# A nanobody against the strands of a YD repeat protein

How does a binder grip a run of beta strands where greasy and charged side chains lie close together? Covering the greasy ones is favorable, but any charge stripped of its water needs a new partner. That was the problem posed by this site on a YD repeat-containing protein from Paenibacillus.

The target, possibly one domain of the protein, was: MVKATGEGKTVTYSYNGDGLLYERTEGEQTIRYYYDEEAKLMAEAIVTSGKAELTYVYIYDLYGQL

The starting binder, a 115-residue nanobody, was: EVQLVESGGGLVQAGESLRLSCAASGSVDDIDFTGWYRQPPGKQREGVAAISTSSRTFYAESVKGRFAISKANAKNTVYLQMNSLRPEDTAVYYCKVFQGPHSYWGQGTQVTVSS

The predicted pose of the binder on its target:
Amino acid sequence: MVKATGEGKTVTYSYNGDGLLYERTEGEQTIRYYYDEEAKLMAEAIVTSGKAELTYVYIYDLYGQL
Amino acid sequence: EVQLVESGGGLVQAGESLRLSCAASGSVDDIDFTGWYRQPPGKQREGVAAISTSSRTFYAESVKGRFAISKANAKNTVYLQMNSLRPEDTAVYYCKVFQGPHSYWGQGTQVTVSS
Repeated sequence: MVKATGEGKTVTYSYNGDGLLYERTEGEQTIRYYYDEEAKLMAEAIVTSGKAELTYVYIYDLYGQL
Repeated sequence: EVQLVESGGGLVQAGESLRLSCAASGSVDDIDFTGWYRQPPGKQREGVAAISTSSRTFYAESVKGRFAISKANAKNTVYLQMNSLRPEDTAVYYCKVFQGPHSYWGQGTQVTVSS
């Protein structure tokens, strides 16, 4: 876990087993990130009390564009 | 660990419907969301639809209004209702679950739409 503080904020980071950003916490909000096997971001969720609520799902075209 | 089994694929005519099923077993209590993906012949795999544990749904623009994702929590099963099928919907369809930092694929089911 990596901790960074600026402007009265504390931001923490955690990473999955592949070294990709798994969760980012700023204040009381935690965002969880999901990846495909090619390390492309597929989705984001807000995590509250261990429960993930999906906020974005990324659908890429043939060339990896949103 | 989660095991996924897709079913419901087949050969149909353009304009017809199919319903795919993705049955999950194993450690299914902590699934964050499930997605349907497809790989057309000679092309890369692409996202089709996703459903969250709270039943919020997401769709590729190419399938909006034609496909519907849903789930039956008591059966640990996610469905993809595919209406108004077109030849370009021909693909191997896969389900994938995301469970925290892990994800699992099903084996895939072939959908072929003839004109």

Numbering runs sequentially along each chain and follows no antibody scheme. No experiment stands behind the structures or binding outcomes here; all are predictions. A script chose the mutations, and each design was built from the running best and compared with it.

## Around the target's Tyr34

The first design carried D32E in CDR1, and predicted binding went down. The binder's Asp32 had formed a salt bridge with the target's Arg32, hydrogen-bonded to its Tyr34, and rested against that ring and Ala52. With glutamate, no reliable pose emerged. Since the charge was unchanged, the extra methylene may have pushed the carboxylate out of position. Asp32 stayed.

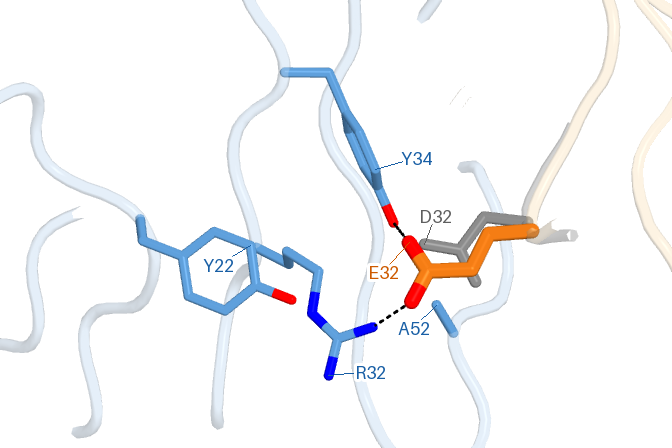
D32E, with the old side chain in gray, the new one in orange, and target residues Tyr22, Arg32, Tyr34 and Ala52 in blue. Each close-up shows one of several predicted models, with close polar atoms joined by dashes; a bond that most other predictions lack is treated as absent in the text.

With F98D in CDR3, the modelled association seemed to deteriorate. The binder's Phe98 had lain against the target's Tyr34, and the mutant could not be placed with confidence. Plausibly, it had traded aromatic packing for a charge that was costly to bury. The starting design remained the running best.

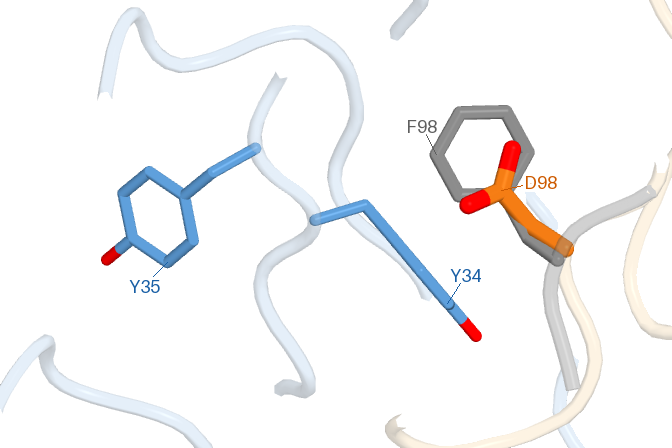
F98D beside the target's Tyr34 and Tyr35.

## The target's Val57, Ile59 and Met42

In silico, A50I and F58Y together in CDR2 raised affinity for the target. The binder's Ala50 had touched target Val57, whereas Ile50 reached target Ile59, a contact that binder Ala60 lost. Phe58 had covered the target's Leu54 and Val57, and Tyr58 kept Val57. Isoleucine may have filled space better, or the hydroxyl may have suited a partly exposed ring, but neither mutation was tested alone. Both were carried forward.

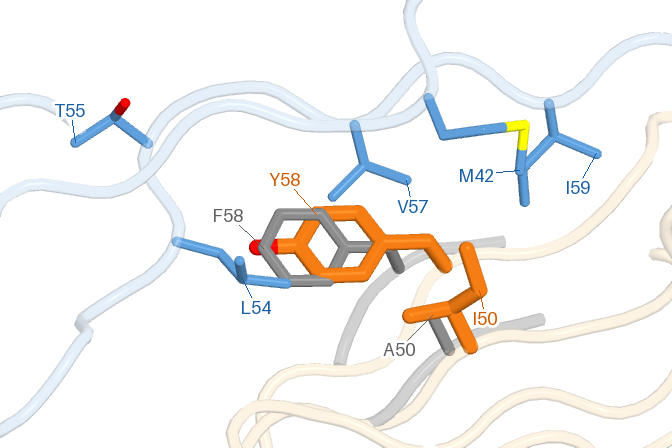
A50I and F58Y with the target's Met42, Leu54, Thr55, Val57 and Ile59.

F98W, compared with the running best, produced tighter predicted binding. Where phenylalanine had met the target's Tyr34, tryptophan also reached its Met42, although binder Lys43 lost touch with target Leu62. The broader indole probably buried more hydrophobic surface, and methionine is generally a good partner for an aromatic face. Trp98 joined the running best.

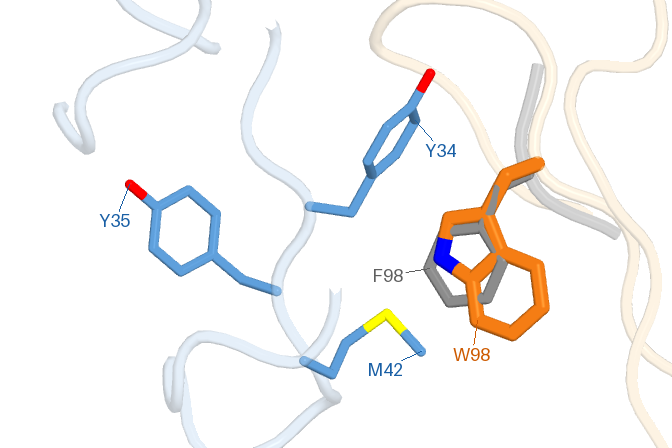
F98W with the target's Tyr34, Tyr35 and Met42.

## The binder's CDR1 and CDR3

Once V28T was introduced in CDR1, the nanobody was predicted to bind neither more tightly nor more weakly. Neither valine nor the similarly shaped threonine made a lasting contact with the target, which probably explains the indifference. The running best kept Val28.

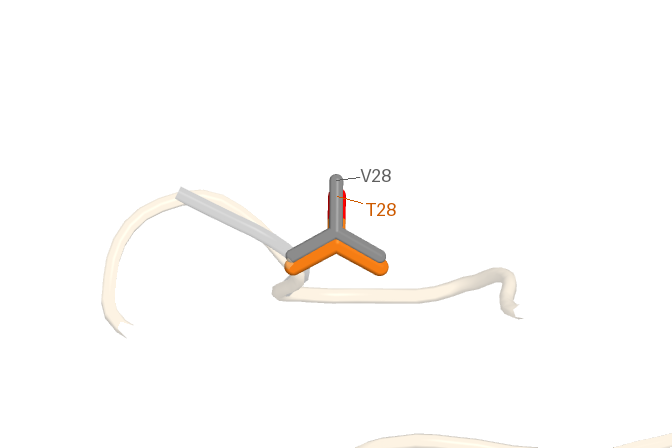
V28T, with no target residue close enough to be drawn.

The design carrying G100E in CDR3 underperformed the running best in computed binding. Glycine had only grazed the target's Tyr22, Arg32 and Tyr34. Glutamate pressed against Tyr22 and Arg32 and hydrogen-bonded to Tyr22, while binder Pro101 lost its contact with that ring. Elsewhere, binder Pro40 and Lys43 met target Leu62, and binder Arg56 gained a salt bridge to target Glu53.

These gains do not explain the result. Desolvating the carboxylate or losing glycine's backbone freedom may have cost more than they repaid. Gly100 stayed.

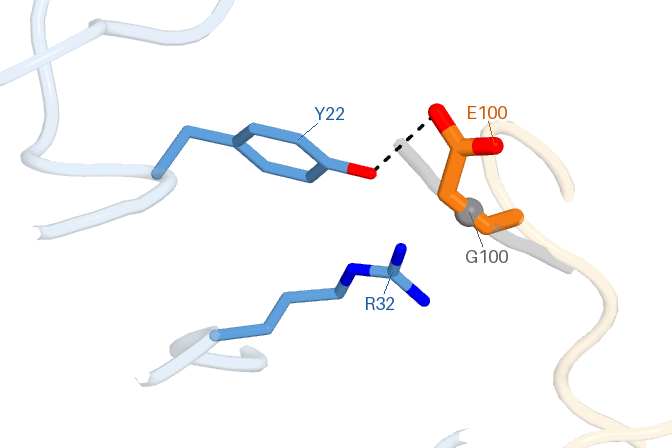
G100E beside the target's Tyr22 and Arg32.

What happened to predicted binding with D32N was that it fell sharply. Asparagine still hydrogen-bonded to the target's Arg32 and Tyr34, but the salt bridge and the contact with target Ala52 were gone, even as binder Pro40 and Lys43 picked up target Leu62. An amide has nearly the shape of a carboxylate, so the loss pointed to the missing charge. Asp32 was retained.

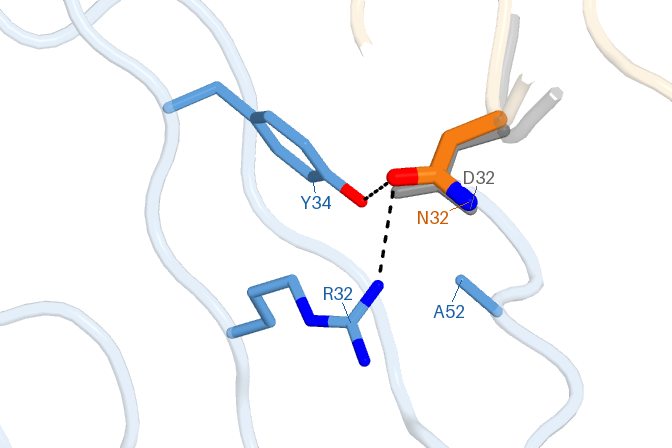
D32N with the target's Arg32, Tyr34 and Ala52.

## CDR2 and the target's Lys51 to Ile59

With Y58R, the modelled association appeared to deteriorate badly. Both side chains lay against the target's Val57, so no lost contact accounted for it. A flexible, charged arginine was presumably a poorer cover for valine than a flat ring. Tyr58 stayed.

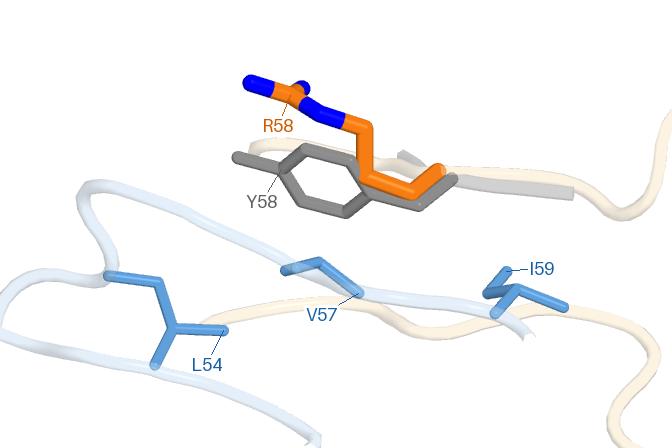
Y58R with the target's Leu54, Val57 and Ile59.

By calculation, T53R was expected to raise affinity. Threonine had merely brushed the target's Ala52 and Glu53. Arginine hydrogen-bonded to the backbone of Ala52 and lay along target Lys51. That brought positive charges close together, but long side chains can touch through their hydrocarbon stems while their tips remain hydrated, and the new contacts apparently outweighed the repulsion. Arg53 was carried forward.

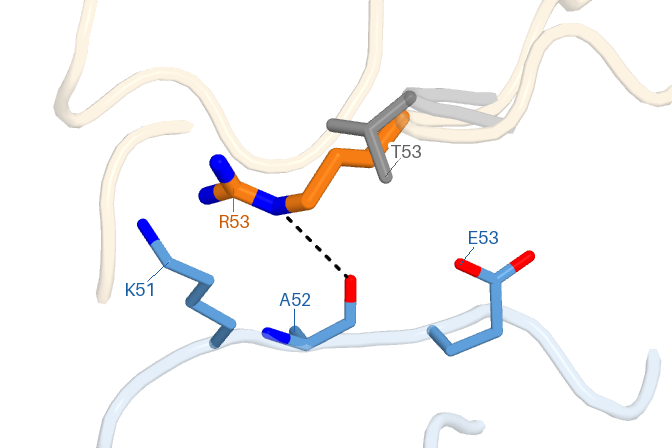
T53R beside the target's Lys51, Ala52 and Glu53.

Y59L, set against this running best, gave equivalent predicted binding. Tyrosine and leucine each only skimmed the target's Ile59, suggesting that this ring contributed little to the interface. The binder kept Tyr59.

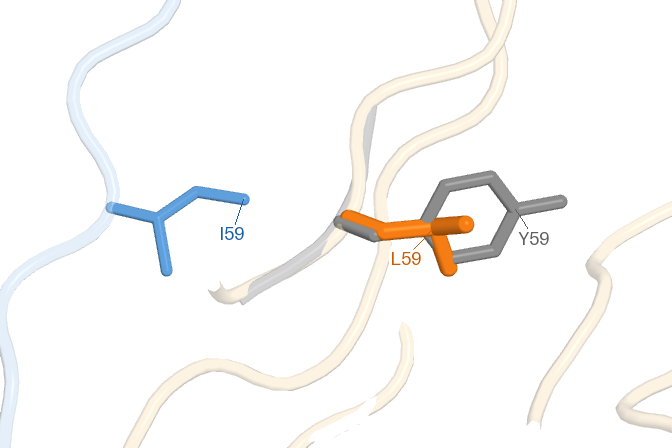
Y59L near the target's Ile59.

Once S52Y was introduced, the nanobody became a much weaker binder in the prediction. Its small Ser52 had sat against the target's Leu54, and tyrosine yielded no trustworthy pose. Most likely there was no room for a ring. The mutation was dropped.

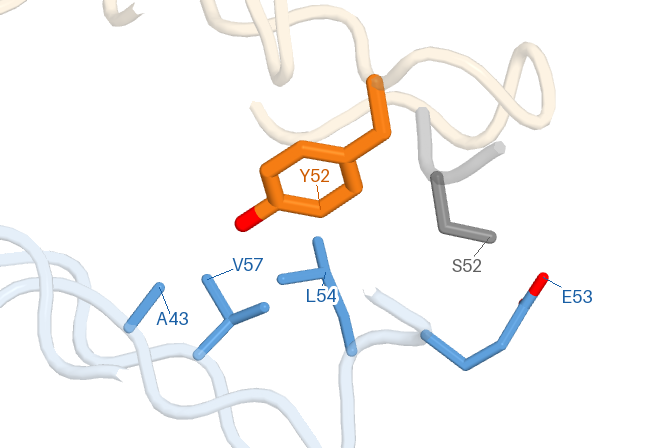
S52Y with the target's Ala43, Glu53, Leu54 and Val57.

The design carrying S52P fell far short of the running best in modelled binding. Proline still touched target Leu54, but binder Arg53 left target Lys51, and binder Arg56 lost its hydrogen bond to the Leu54 backbone. Proline restricts the main chain and lacks an amide hydrogen, so it may have reshaped the loop. Ser52 remained.

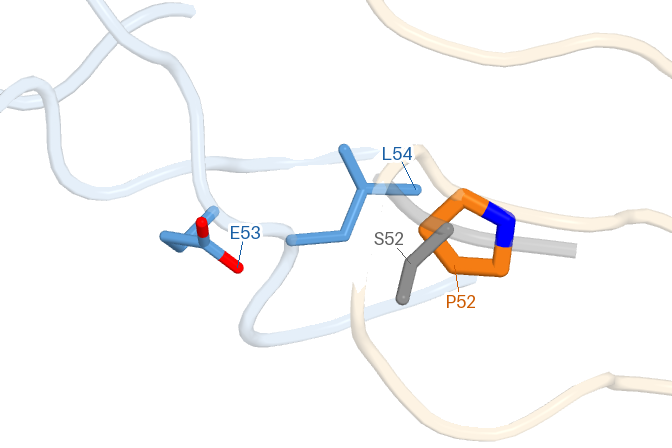
S52P beside the target's Glu53 and Leu54.

## The target's Tyr34 and its neighbors

When F33L in CDR1 and G100L in CDR3 were made together, predicted binding dropped steeply. The binder's Phe33 had nestled among the target's Tyr34, Met42, Ala43 and Leu54, and Leu33 kept only Tyr34 and Leu54. Leu100 leaned on the target's Tyr22, Arg32 and Tyr34, which glycine had scarcely reached.

Other contacts shifted too: binder Arg45 gained a salt bridge to target Glu37, while binder Asp32 and Arg53 lost target Ala52 and Lys51, respectively. This design alone could not divide the blame, and neither mutation was kept.

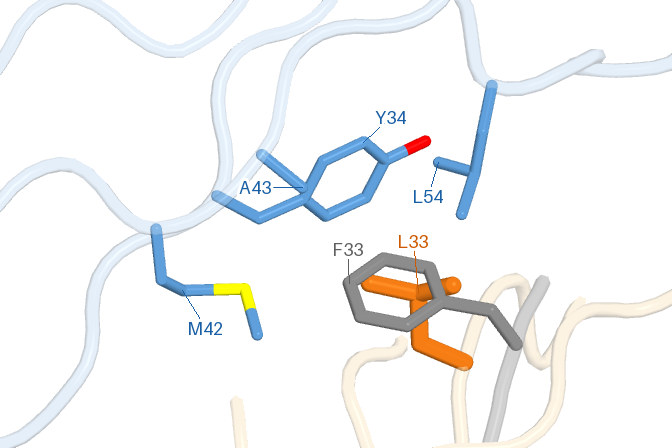
F33L, from the paired mutations, with the target's Tyr34, Met42, Ala43 and Leu54.

## CDR2 along the target's Lys51 to Leu54

With R53S, the computed association seemed to weaken. Serine preserved the hydrogen bond to the backbone of target Ala52 but gave up the contact with target Lys51. Relieving the like-charge pairing thus brought no net benefit, which suggested that arginine's packing was worth its electrostatic price. Arg53 stayed.

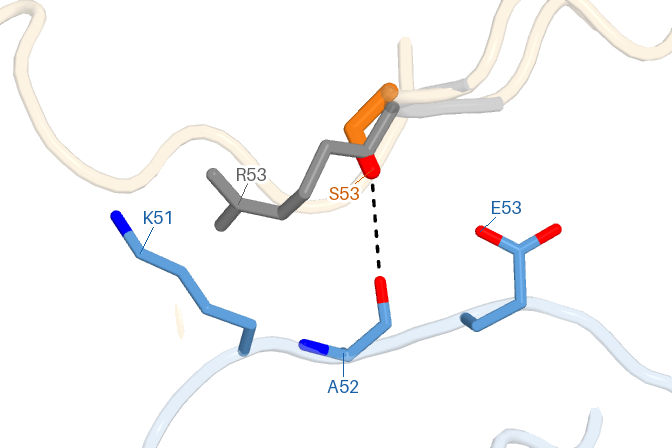
R53S with the target's Lys51, Ala52 and Glu53.

In silico, S52G left affinity about where it was. Glycine hardly reached the target's Leu54, where serine had rested, but binder Tyr58 gained a contact there. Taken with the tyrosine and proline results, this implied that small size and an unrestricted backbone mattered more than the hydroxyl. The running best kept Ser52.

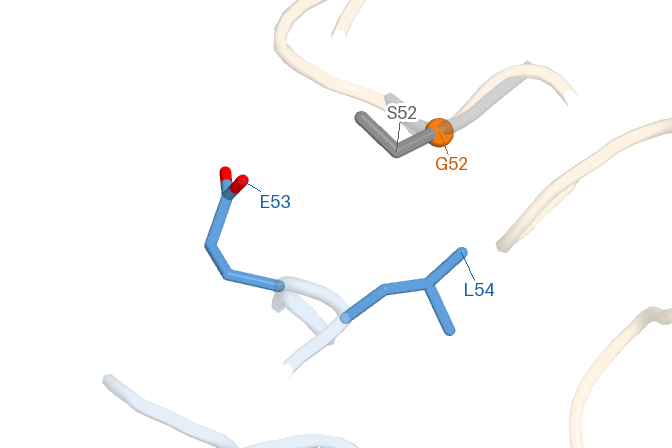
S52G beside the target's Glu53 and Leu54.

## CDR1 and CDR2 across the target's strands

D32R, compared with the running best, produced far looser predicted binding. Aspartate had paired with the target's Arg32 and hydrogen-bonded to its Tyr34, while the mutant had no dependable pose. A bulky positive residue would probably repel that target arginine. With glutamate and asparagine also falling short, the position appeared to need both negative charge and short reach, and Asp32 stayed.

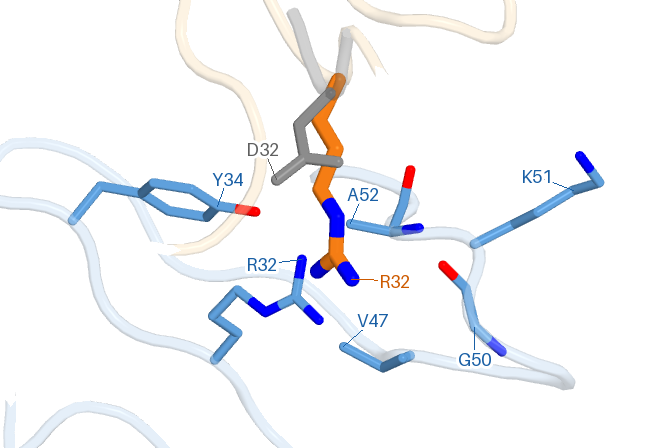
D32R laid onto the earlier design's pose, with the target's Arg32, Tyr34, Lys51 and Ala52 among the residues drawn.

Once F33L was introduced alone, the nanobody became a far weaker binder by prediction. Leucine retained the target's Tyr34, Met42 and Leu54 but missed Ala43. Binder Ile50 shifted from target Val57 to Met42, binder Glu46 lost target Leu62, and binder Trp98 gained a hydrogen bond to the backbone of target Tyr35. Leucine probably could not fill the space as the ring had. F33L was therefore enough for a large loss without G100L, and it was discarded.

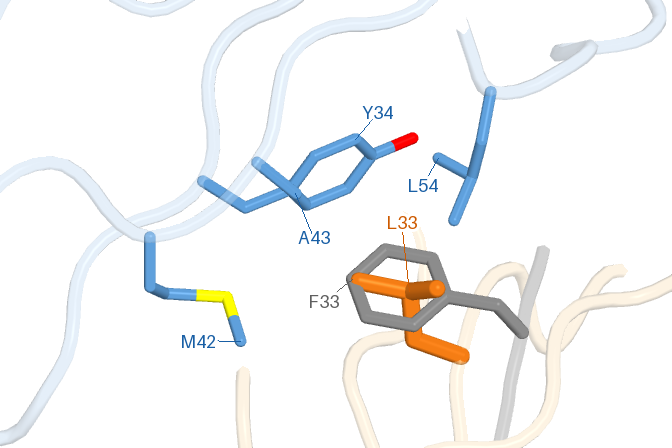
F33L among the target's Tyr34, Met42, Ala43 and Leu54.

The design carrying R56K in CDR2 roughly matched the running best in computed binding. Arginine had hydrogen-bonded to the backbone of target Leu54, whereas lysine found no steady partner. That bond apparently added little, perhaps because water could replace it. The running best was unchanged.

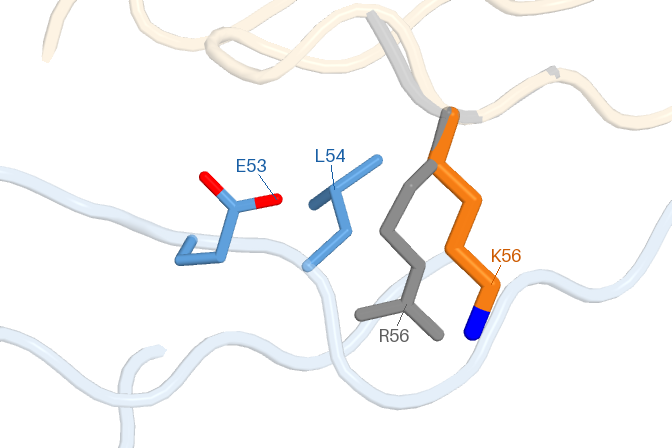
R56K near the target's Glu53 and Leu54.

With F33Y and Y58F together, predicted binding went down. Binder Tyr33 kept the target's Tyr34, Ala43 and Leu54, but both it and Trp98 lost target Met42. Binder Phe58 covered target Val57 as tyrosine had. The new hydroxyl at position 33 may have disturbed the packing around Met42, although removing the one at position 58 could also have contributed. Neither mutation was adopted.

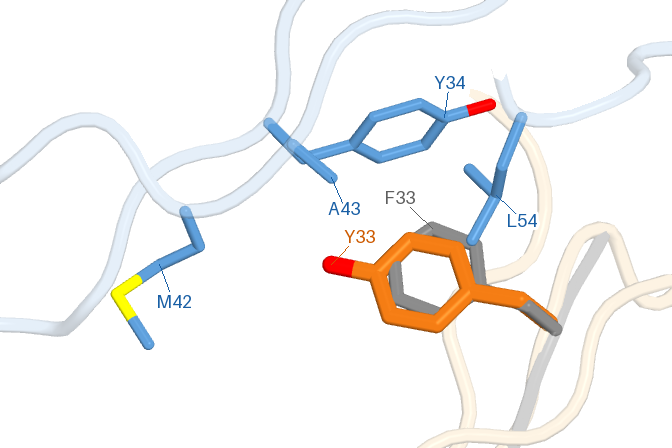
F33Y with the target's Tyr34, Met42, Ala43 and Leu54.

## The whole interface

The overall best design carried A50I, T53R, F58Y and F98W. It was predicted to bind far better than the start, with moderate confidence in the modelled interface.

Its sequence was: EVQLVESGGGLVQAGESLRLSCAASGSVDDIDFTGWYRQPPGKQREGVAIISRSSRTYYAESVKGRFAISKANAKNTVYLQMNSLRPEDTAVYYCKVWQGPHSYWGQGTQVTVSS

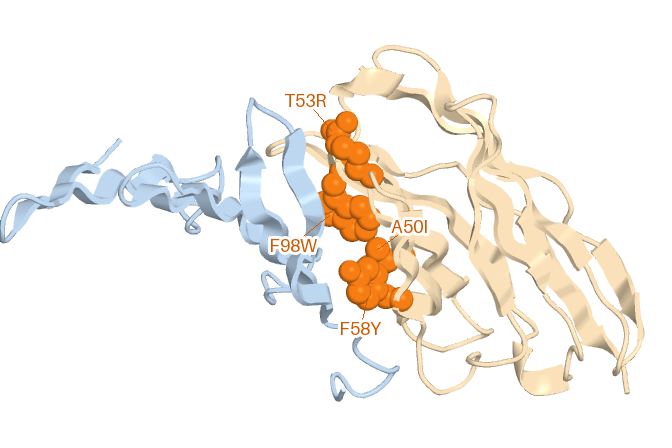
The final complex, with the target in pale blue, the binder in pale orange, and side chains that differ from the start as orange spheres.

So what did this target want? At the center, the predictions favored a short acid at binder position 32, facing the target's Arg32 and Tyr34. Beside it they favored phenylalanine at 33 and tryptophan at 98, sharing the target's Tyr34 and Met42. Binder Lys96 and Trp105 also engaged target Glu37, but were never varied.

In CDR2, they favored a small serine or glycine at 52 and a long arginine at 53. Isoleucine at 50 and tyrosine at 58 were favored as a pair, and both ended up against target Val57. Binder positions 28, 56 and 59 tolerated the mutations tried.

The predictions argued against lengthening, neutralizing or reversing the binder's acid at 32, and against leucine at 33 or tyrosine or proline at 52. They also disfavored glutamate at 100, despite its added contacts, and charged residues in place of the rings at 58 and 98.